Engineer: The target is a DUF3131 domain-containing protein from Enterobacteriaceae, possibly just one domain of it.

Target sequence: GARVAWQYYVNNTQPNGLANAHDGEPWLSLWSVGSYLFAVVAAEQLHIVTAAEGDERIAAALFTLGQLPLNAQGLPAAQYHADTLHILGNPDSSAIGMGRLLTALQTLLWRYPQHAAAVRDLFNQWRVGALISNSPASQAAAPLHHWALA

Starting binder, a 67-residue minibinder: DGGGDGDVIFIVILIITLRKLRKLRDKDPDAIKEVIKEARELVDKYGLDKEDFNQTIDDVIRMLKLN

The two are predicted to dock like this:
Amino acid sequence: GARVAWQYYVNNTQPNGLANAHDGEPWLSLWSVGSYLFAVVAAEQLHIVTAAEGDERIAAALFTLGQLPLNAQGLPAAQYHADTLHILGNPDSSAIGMGRLLTALQTLLWRYPQHAAAVRDLFNQWRVGALISNSPASQAAAPLHHWALA
Amino acid sequence: DGGGDGDVIFIVILIITLRKLRKLRDKDPDAIKEVIKEARELVDKYGLDKEDFNQTIDDVIRMLKLN
Repeated sequence: GARVAWQYYVNNTQPNGLANAHDGEPWLSLWSVGSYLFAVVAAEQLHIVTAAEGDERIAAALFTLGQLPLNAQGLPAAQYHADTLHILGNPDSSAIGMGRLLTALQTLLWRYPQHAAAVRDLFNQWRVGALISNSPASQAAAPLHHWALA
Repeated sequence: DGGGDGDVIFIVILIITLRKLRKLRDKDPDAIKEVIKEARELVDKYGLDKEDFNQTIDDVIRMLKLN
């Protein structure tokens, strides 16, 4: 159950505050960091961890996310070595991983006022607004623009 | 990179979904279901990964306590 899922993160969180993507393997992905952040909030909601522990874990993760080397487009790469934070393999970002991570960060911003500034700093550092406005999605986005206004 | 450069569309759908869910403020579960249905239809239309989308939205709903 929930306590077993949380034990994975207890066993696989690096000293820098980010969690490995796979048990015992020292690498992480944007998807796995997003999953970790959701898991911290869930563990707090279920009283598996205290609010103070959850707050410390979120703060550490946000700080370390701010230290990630960025690719040539100014975005996080898809995968990093969990300990050293060196980019692993192809430096391109991952849309699926980035979508999950940004979603987790946005909900942290709304739920935890004490973390909102750190989250906004990450959004500015990664130029999330420019990513959206400069994408091919702008040309294909008429249905999305219409839906957003509805 | 599973979605190719339709990948930013995935992010855009998520962001719009979050904004719509925030506006509903947990007061209207039928409206929440309709927003999620509409978002899933767009994910399907653009050939994006529905399973990853659904997992993330489920986590958002729990995290925001939309009730």

Where does it sit?

Analyst: Its three helices meet a largely helical, hydrophobic site. Helix 1 runs past the target's Ile96, Gly99, Trp110 and Ile132, helix 2 faces its Leu144 and Trp147, and helix 3 meets its Trp31, Phe38 and Arg100. All structures and binding outcomes here are computed predictions, with nothing measured experimentally.

Engineer: Each design is compared with the parent sequence, the best so far. Could p.Arg22Tyr in binder helix 1 weaken the interaction?

Analyst: Unlikely; it is predicted to strengthen it. Both side chains lie against the target's Trp110, but a tyrosine ring probably offers that indole a broader, less flexible partner. The substitution joins the parent sequence.

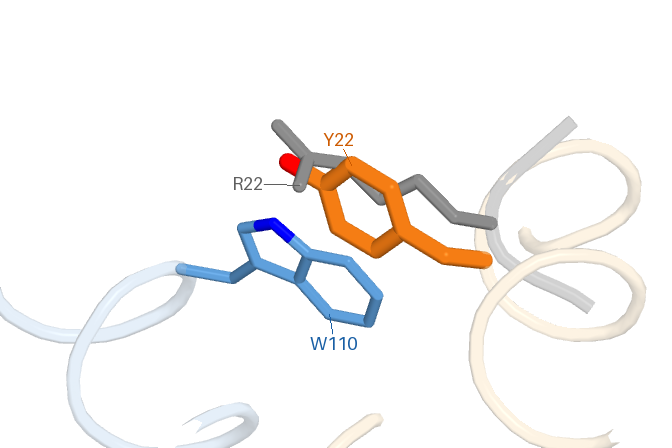
Position of p.Arg22Tyr beside target Trp110, with the old side chain gray, the new one orange and target residues blue. These views use one predicted model apiece and draw its polar contacts as dashes; the description keeps to bonds found in a majority of the models.

Engineer: Will the target be bound less tightly after p.Leu14Asn in helix 1?

Analyst: Yes, far less tightly in the prediction. Either residue rests on the target's Gly99, whose lack of a side chain leaves room for a hydrophobic group. Asparagine likely buries a polar amide there without a partner. The binder's Tyr46 also loses contact with target Ala140 and Leu144. Leucine stays.

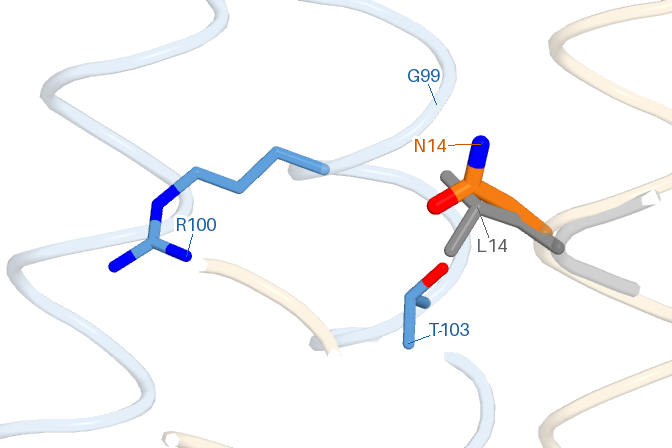
Close-up of p.Leu14Asn with target Gly99, Arg100 and Thr103.

Engineer: Would one anticipate poorer predicted binding from p.Leu14Asn together with p.Ala39Gly and p.Tyr46His in helix 2?

Analyst: Yes, weaker binding is predicted. Asn14 only grazes target Gly99 and Thr103, Gly39 gives up alanine's contact with target Trp147, and His46 loses tyrosine's hold on the target, including a hydrogen bond to the Ala140 backbone. Asn14 is a suspect, though these contacts don't explain why the combination suffers less than that substitution alone. None is kept.

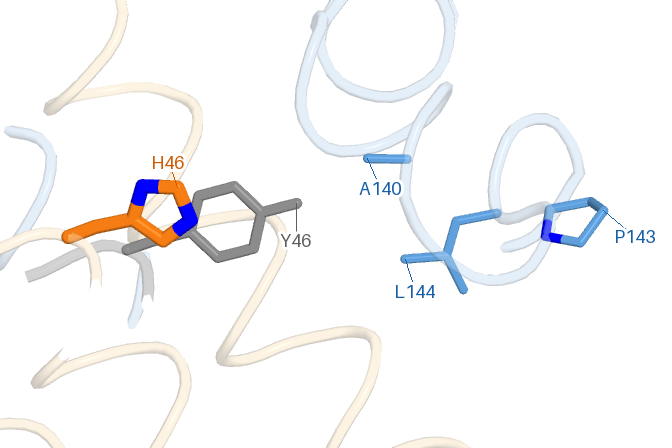
Close-up of p.Tyr46His with target Ala140, Pro143 and Leu144.

Engineer: True or false: combining p.Val8Phe, p.Phe10His and p.Ile16Arg in helix 1 strengthens binding.

Analyst: False; predicted binding gets weaker. Phe8 fits more closely than valine against target Ala95 and Leu131, but His10 only brushes target Ile96, where phenylalanine made firm contact. Arg16 keeps target Leu144 while losing Trp147 and Ala148, and the binder's Lys20 and Glu38 lose their hydrogen bonds to that tryptophan. Lost hydrophobic coverage may matter, but no single substitution can be blamed. The parent sequence stands.

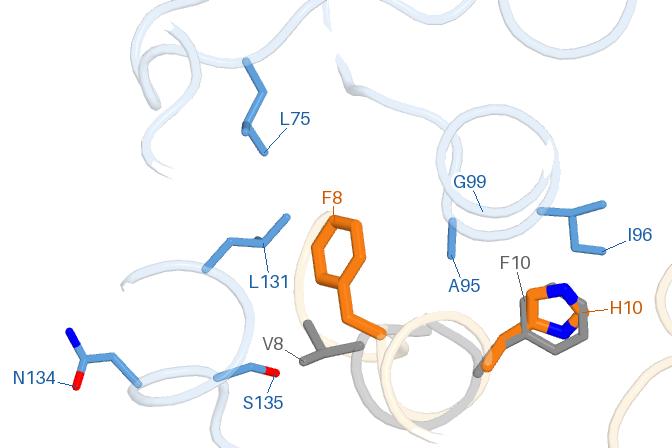
Close-up of p.Val8Phe and p.Phe10His with target residues including Ala95, Ile96 and Leu131.

Engineer: Is the p.Ile16Leu design a better binder than the parent sequence?

Analyst: No, they are predicted to be on par. Leucine still meets target Leu144 and Ala148, and trades Trp147 for His145. A similarly sized hydrocarbon seems to serve equally well, so isoleucine remains.

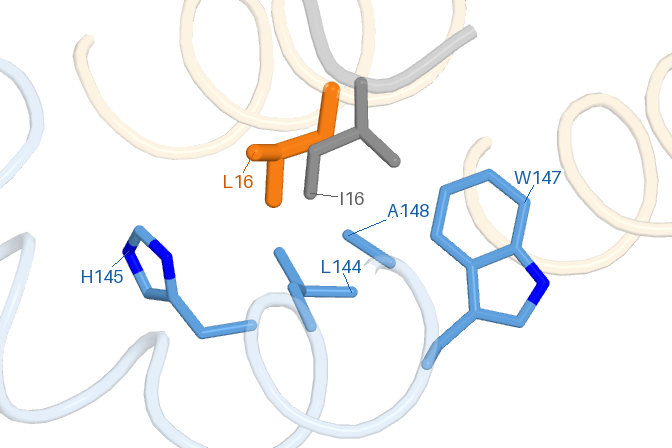
Close-up of p.Ile16Leu with target Leu144, His145, Trp147 and Ala148.

Engineer: Could p.Glu38Val in helix 2 weaken the interaction?

Analyst: Yes, the prediction is that it does. Valine still touches target Trp147 but cannot make glutamate's hydrogen bond to it. The binder's Tyr46 also slips off target Ala140 and Leu144, so the cost in this parent sequence may reflect either loss, or both. Glutamate stays.

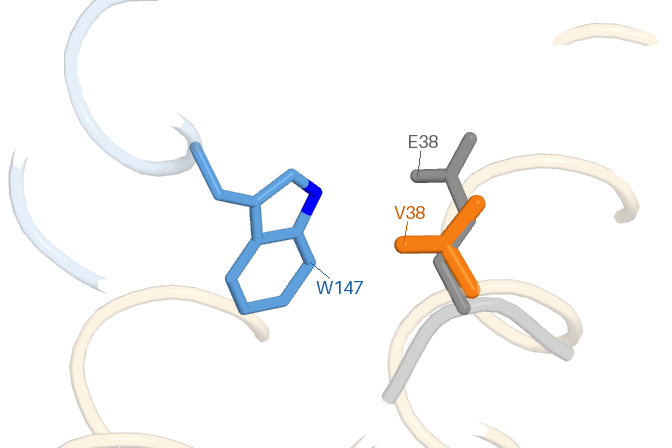
Close-up of p.Glu38Val with target Trp147.

Engineer: Will the target be bound less tightly after p.Ile16Ser and p.Arg19Val in helix 1, plus p.Leu42Arg in helix 2?

Analyst: No, about as tightly, as modelled. Ser16 and Arg42 lose the contacts their predecessors made around target Leu144 and Trp147. Val19 skims target Trp110, where arginine had no lasting contact, and the binder's Ile15 picks up target Trp147. That may compensate, but the contacts don't fully explain the tolerance. Nothing is carried forward.

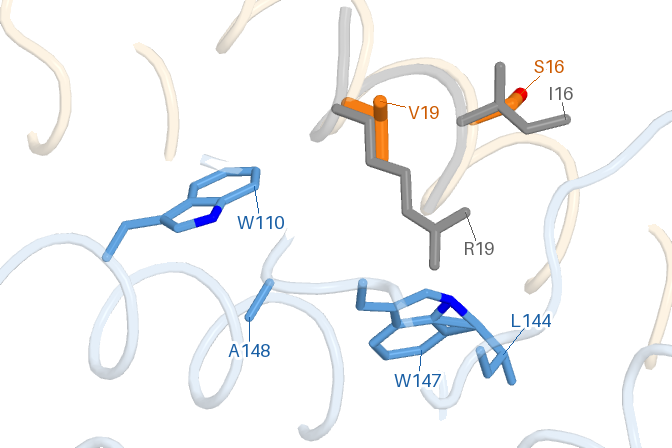
Close-up of p.Ile16Ser and p.Arg19Val with target Trp110, Leu144, Trp147 and Ala148.

Engineer: Is the design with p.Met63Ile in helix 3 predicted to bind less well than the parent sequence?

Analyst: No; better binding is predicted. Isoleucine keeps methionine's contacts with target Phe38 and Val41, and the backbone hydrogen bond to target Gln45. It lets go of target Thr107, which the binder's Val60 now meets in place of its Leu64. A compact, less flexible side chain may suit this hydrophobic patch. Ile63 is carried forward.

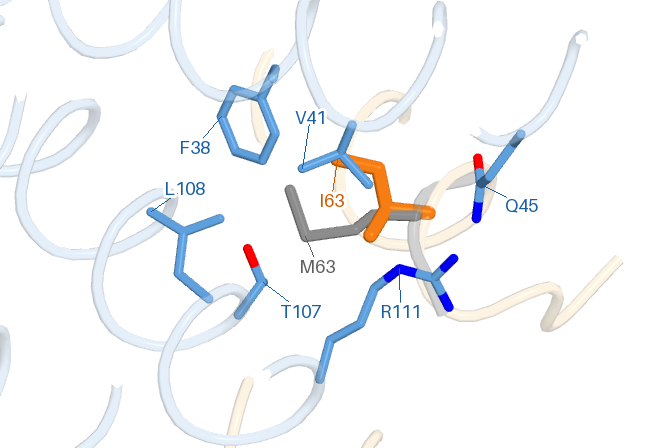
Close-up of p.Met63Ile with target residues including Phe38, Val41, Gln45 and Thr107.

Engineer: True or false: p.Val12Gln and p.Ile15Leu in helix 1, with p.Asp52Ala in helix 3, strengthen binding.

Analyst: True, predicted binding improves. Gln12 keeps valine's contact with target Leu144 and reaches Ile132, hydrogen bonding to its backbone. Leu15 adds target Leu102 to its existing Ile132 contact. Ala52 leaves target Ile96 but stays against Trp31, removing a charge from nonpolar surroundings. Each could plausibly help, and the credit cannot be divided. All three enter the parent sequence.

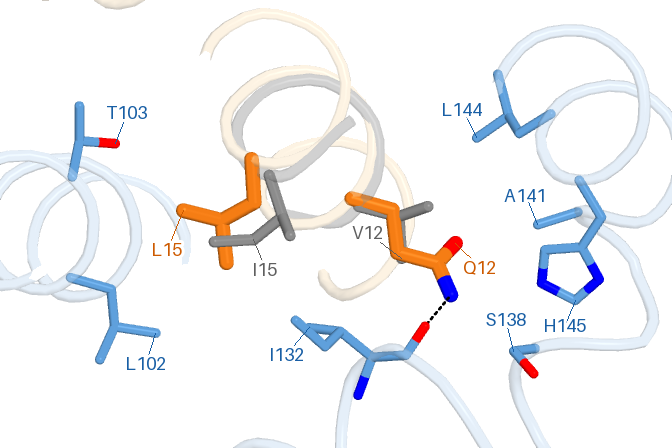
Close-up of p.Val12Gln and p.Ile15Leu with target residues including Leu102, Ile132 and Leu144.

Engineer: Does p.Tyr46His on its own make a better binder than this parent sequence?

Analyst: No, the two are on par in the prediction. By now Tyr46 only grazes target Ala140 and Pro143, so there is probably little to lose when histidine makes no lasting contact. Tyrosine is retained.

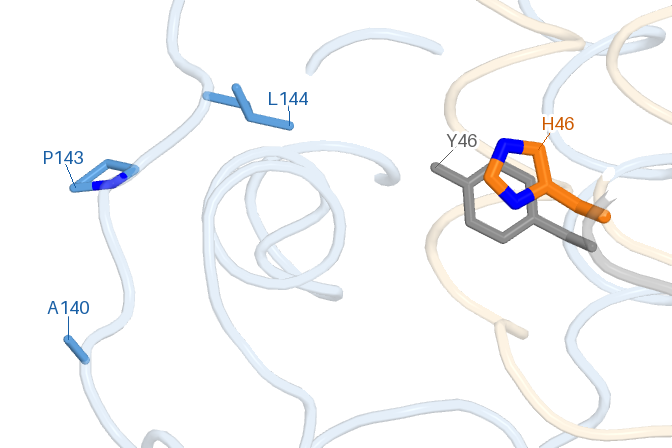
Close-up of p.Tyr46His with target Ala140, Pro143 and Leu144.

Engineer: Could p.Ile11Val in helix 1 weaken the interaction?

Analyst: Yes, it is expected to. Isoleucine spans target Ala95, Met98 and Ile132, whereas valine, one carbon shorter, holds only Ala95. That probably leaves a hydrophobic pocket underfilled. The binder's Leu42 also loses target Leu144. Isoleucine stays.

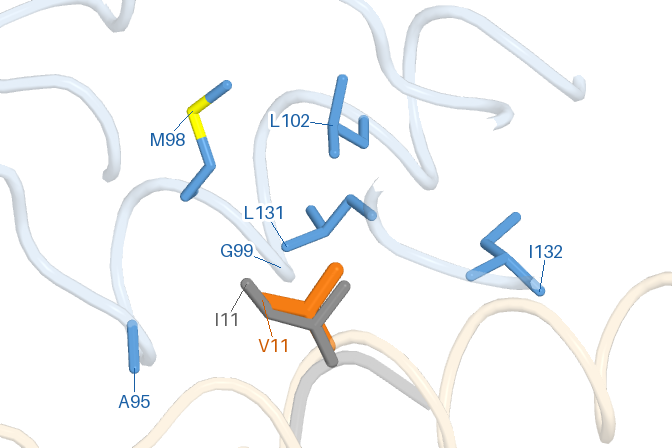
Close-up of p.Ile11Val with target residues including Ala95, Met98 and Ile132.

Engineer: Will the target be bound less tightly after p.Gln55Glu in helix 3?

Analyst: No, about equally tightly by prediction. Glutamate preserves the contact with target Trp31 and adds a salt bridge to target Arg100. That arginine already pairs with the binder's Asp59, so another acid may add little beyond the cost of shedding its water. Glutamine remains.

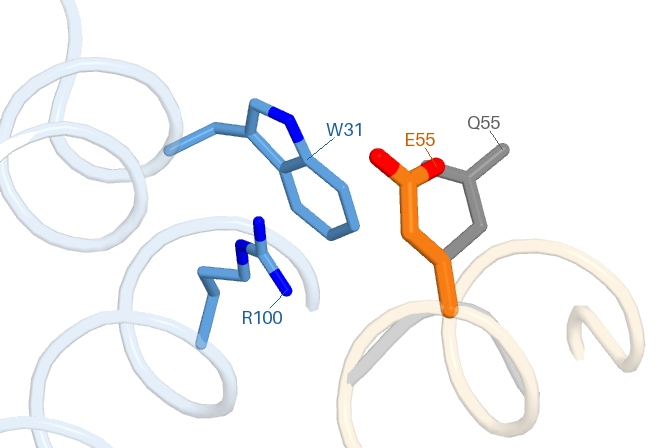
Close-up of p.Gln55Glu with target Trp31 and Arg100.

Engineer: Would one anticipate poorer predicted binding with p.Gly2Ser in the binder's N-terminal loop?

Analyst: No, comparable binding is expected. Glycine has no stable contact, and serine just brushes target Asp92 and Ser93, presumably too lightly to matter. The parent sequence is unchanged.

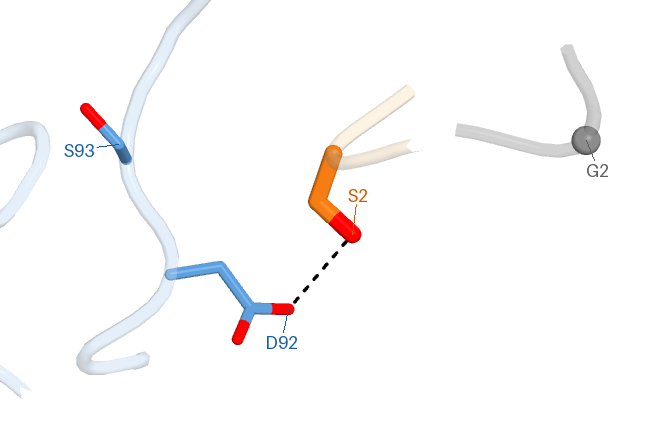
Close-up of p.Gly2Ser with target Asp92 and Ser93, the old binder laid onto the new pose.

Engineer: True or false: p.Asp49Arg, in the loop between binder helices 2 and 3, strengthens binding.

Analyst: False; predicted binding gets much weaker. Both residues touch target Ile96, so the contacts don't explain the drop. A long, positive side chain might be unwelcome near target Arg100, or aspartate might help shape the loop. Aspartate stays.

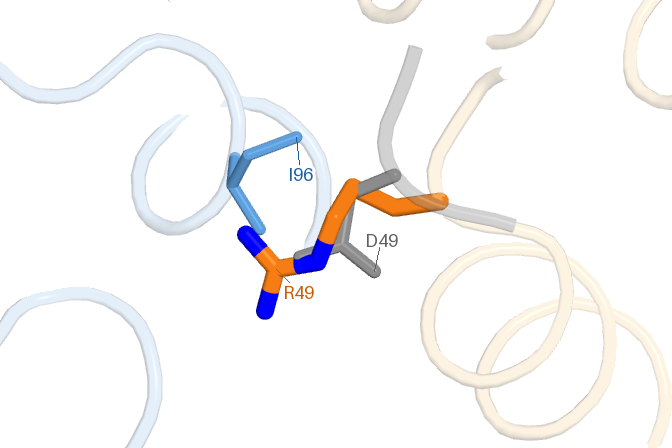
Close-up of p.Asp49Arg with target Ile96.

Engineer: Is the design with p.Asp5Ser, early in helix 1, the better binder?

Analyst: No, it is computed to be level with the parent sequence. Aspartate skims target Ala137 and Ala140, and serine only the latter. Charge seems unimportant at this fringe, and the substitution is not kept.

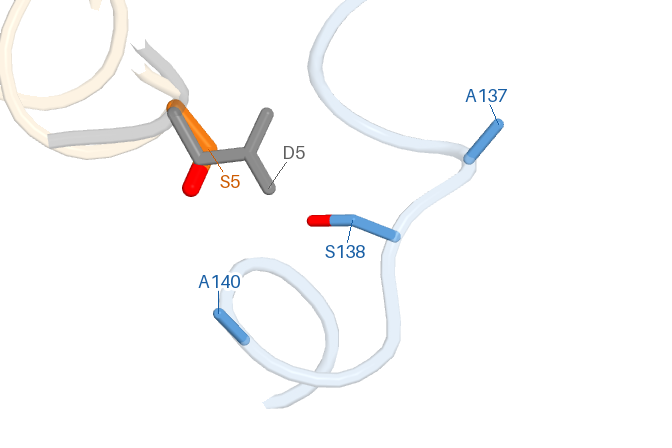
Close-up of p.Asp5Ser with target Ala137, Ser138 and Ala140.

Engineer: Could p.Glu38Val weaken the interaction in the current parent sequence?

Analyst: Unlikely; this time predicted binding stays similar. Valine again touches target Trp147 without the hydrogen bond, and the binder's Leu42 loses target Leu144. The bond's value therefore seems to depend on context. The earlier penalty may have involved the binder's Tyr46, which now has little contact to lose. Glutamate is retained.

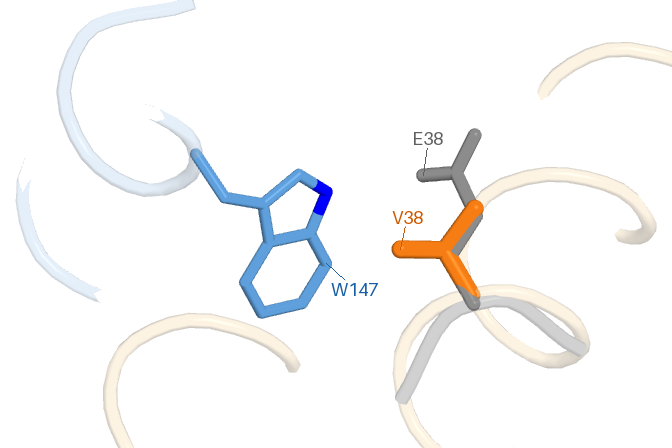
Close-up of p.Glu38Val with target Trp147.

Engineer: Will the target be bound less tightly after p.Ala52Val in helix 3?

Analyst: Yes, far less tightly, according to the prediction. Valine keeps target Trp31 and adds Ile96, but the binder's Asp49 loses that isoleucine and its Ile63 loses target Ala42. The original aspartate also touched both Trp31 and Ile96, so shape is a likelier cause than reach. Valine branches close to the backbone, which may crowd the site or strain the helix. Alanine stays.

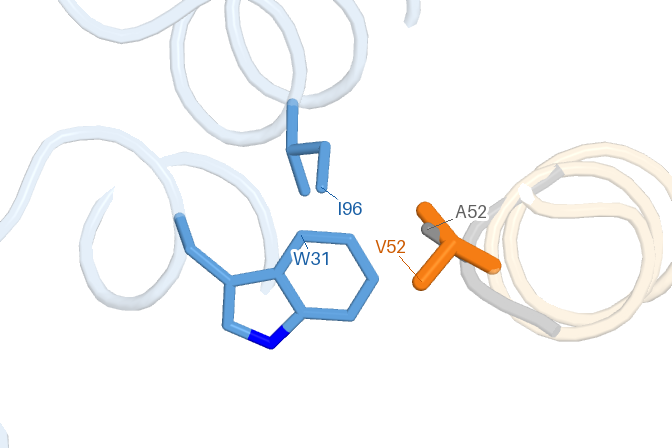
Close-up of p.Ala52Val with target Trp31 and Ile96.

Engineer: Which design is best overall?

Analyst: The one carrying p.Val12Gln, p.Ile15Leu, p.Arg22Tyr, p.Asp52Ala and p.Met63Ile. It is predicted to bind far better than the starting binder, with a confidently modelled interface.

Final sequence: DGGGDGDVIFIQILLITLRKLYKLRDKDPDAIKEVIKEARELVDKYGLDKEAFNQTIDDVIRILKLN

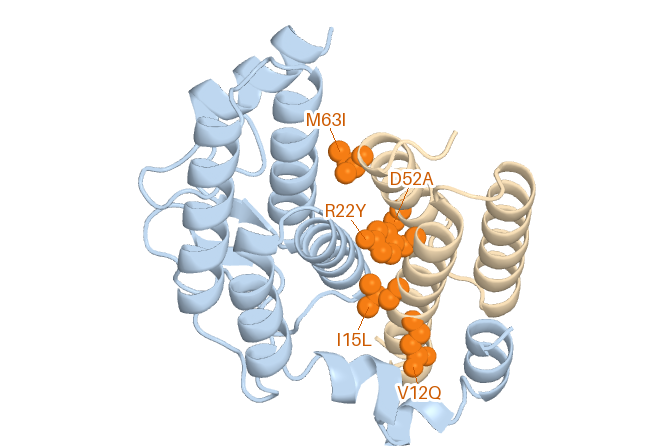
The whole final complex, with the target pale blue, the binder pale orange and side chains that differ from the start as orange spheres.

Engineer: What does this target want from a binder?

Analyst: The predictions favor a well-fitted hydrophobic face on helix 1: Ile11 reaching target Met98 and Ile132, Leu14 over target Gly99, and aromatic Tyr22 against target Trp110. On helix 3 they favor compact Ile63 against target Phe38 and Val41. Gln12, Leu15 and Ala52 are favored as a group, supplying a hydrogen bond to the target backbone, added nonpolar contact and a small side chain beside target Trp31. The binder's Thr56 and Asp59 engage target Arg100, though neither is varied here.

Binder positions 2, 5 and 55 accept the modest changes tried, 16 accepts leucine, and 38 and 46 look tolerant in the final background. The predictions argue against shortening Ile11 and, most strongly, against a polar amide at 14, arginine in place of Asp49, and valine at 52. An added contact or salt bridge does not by itself bring better predicted binding.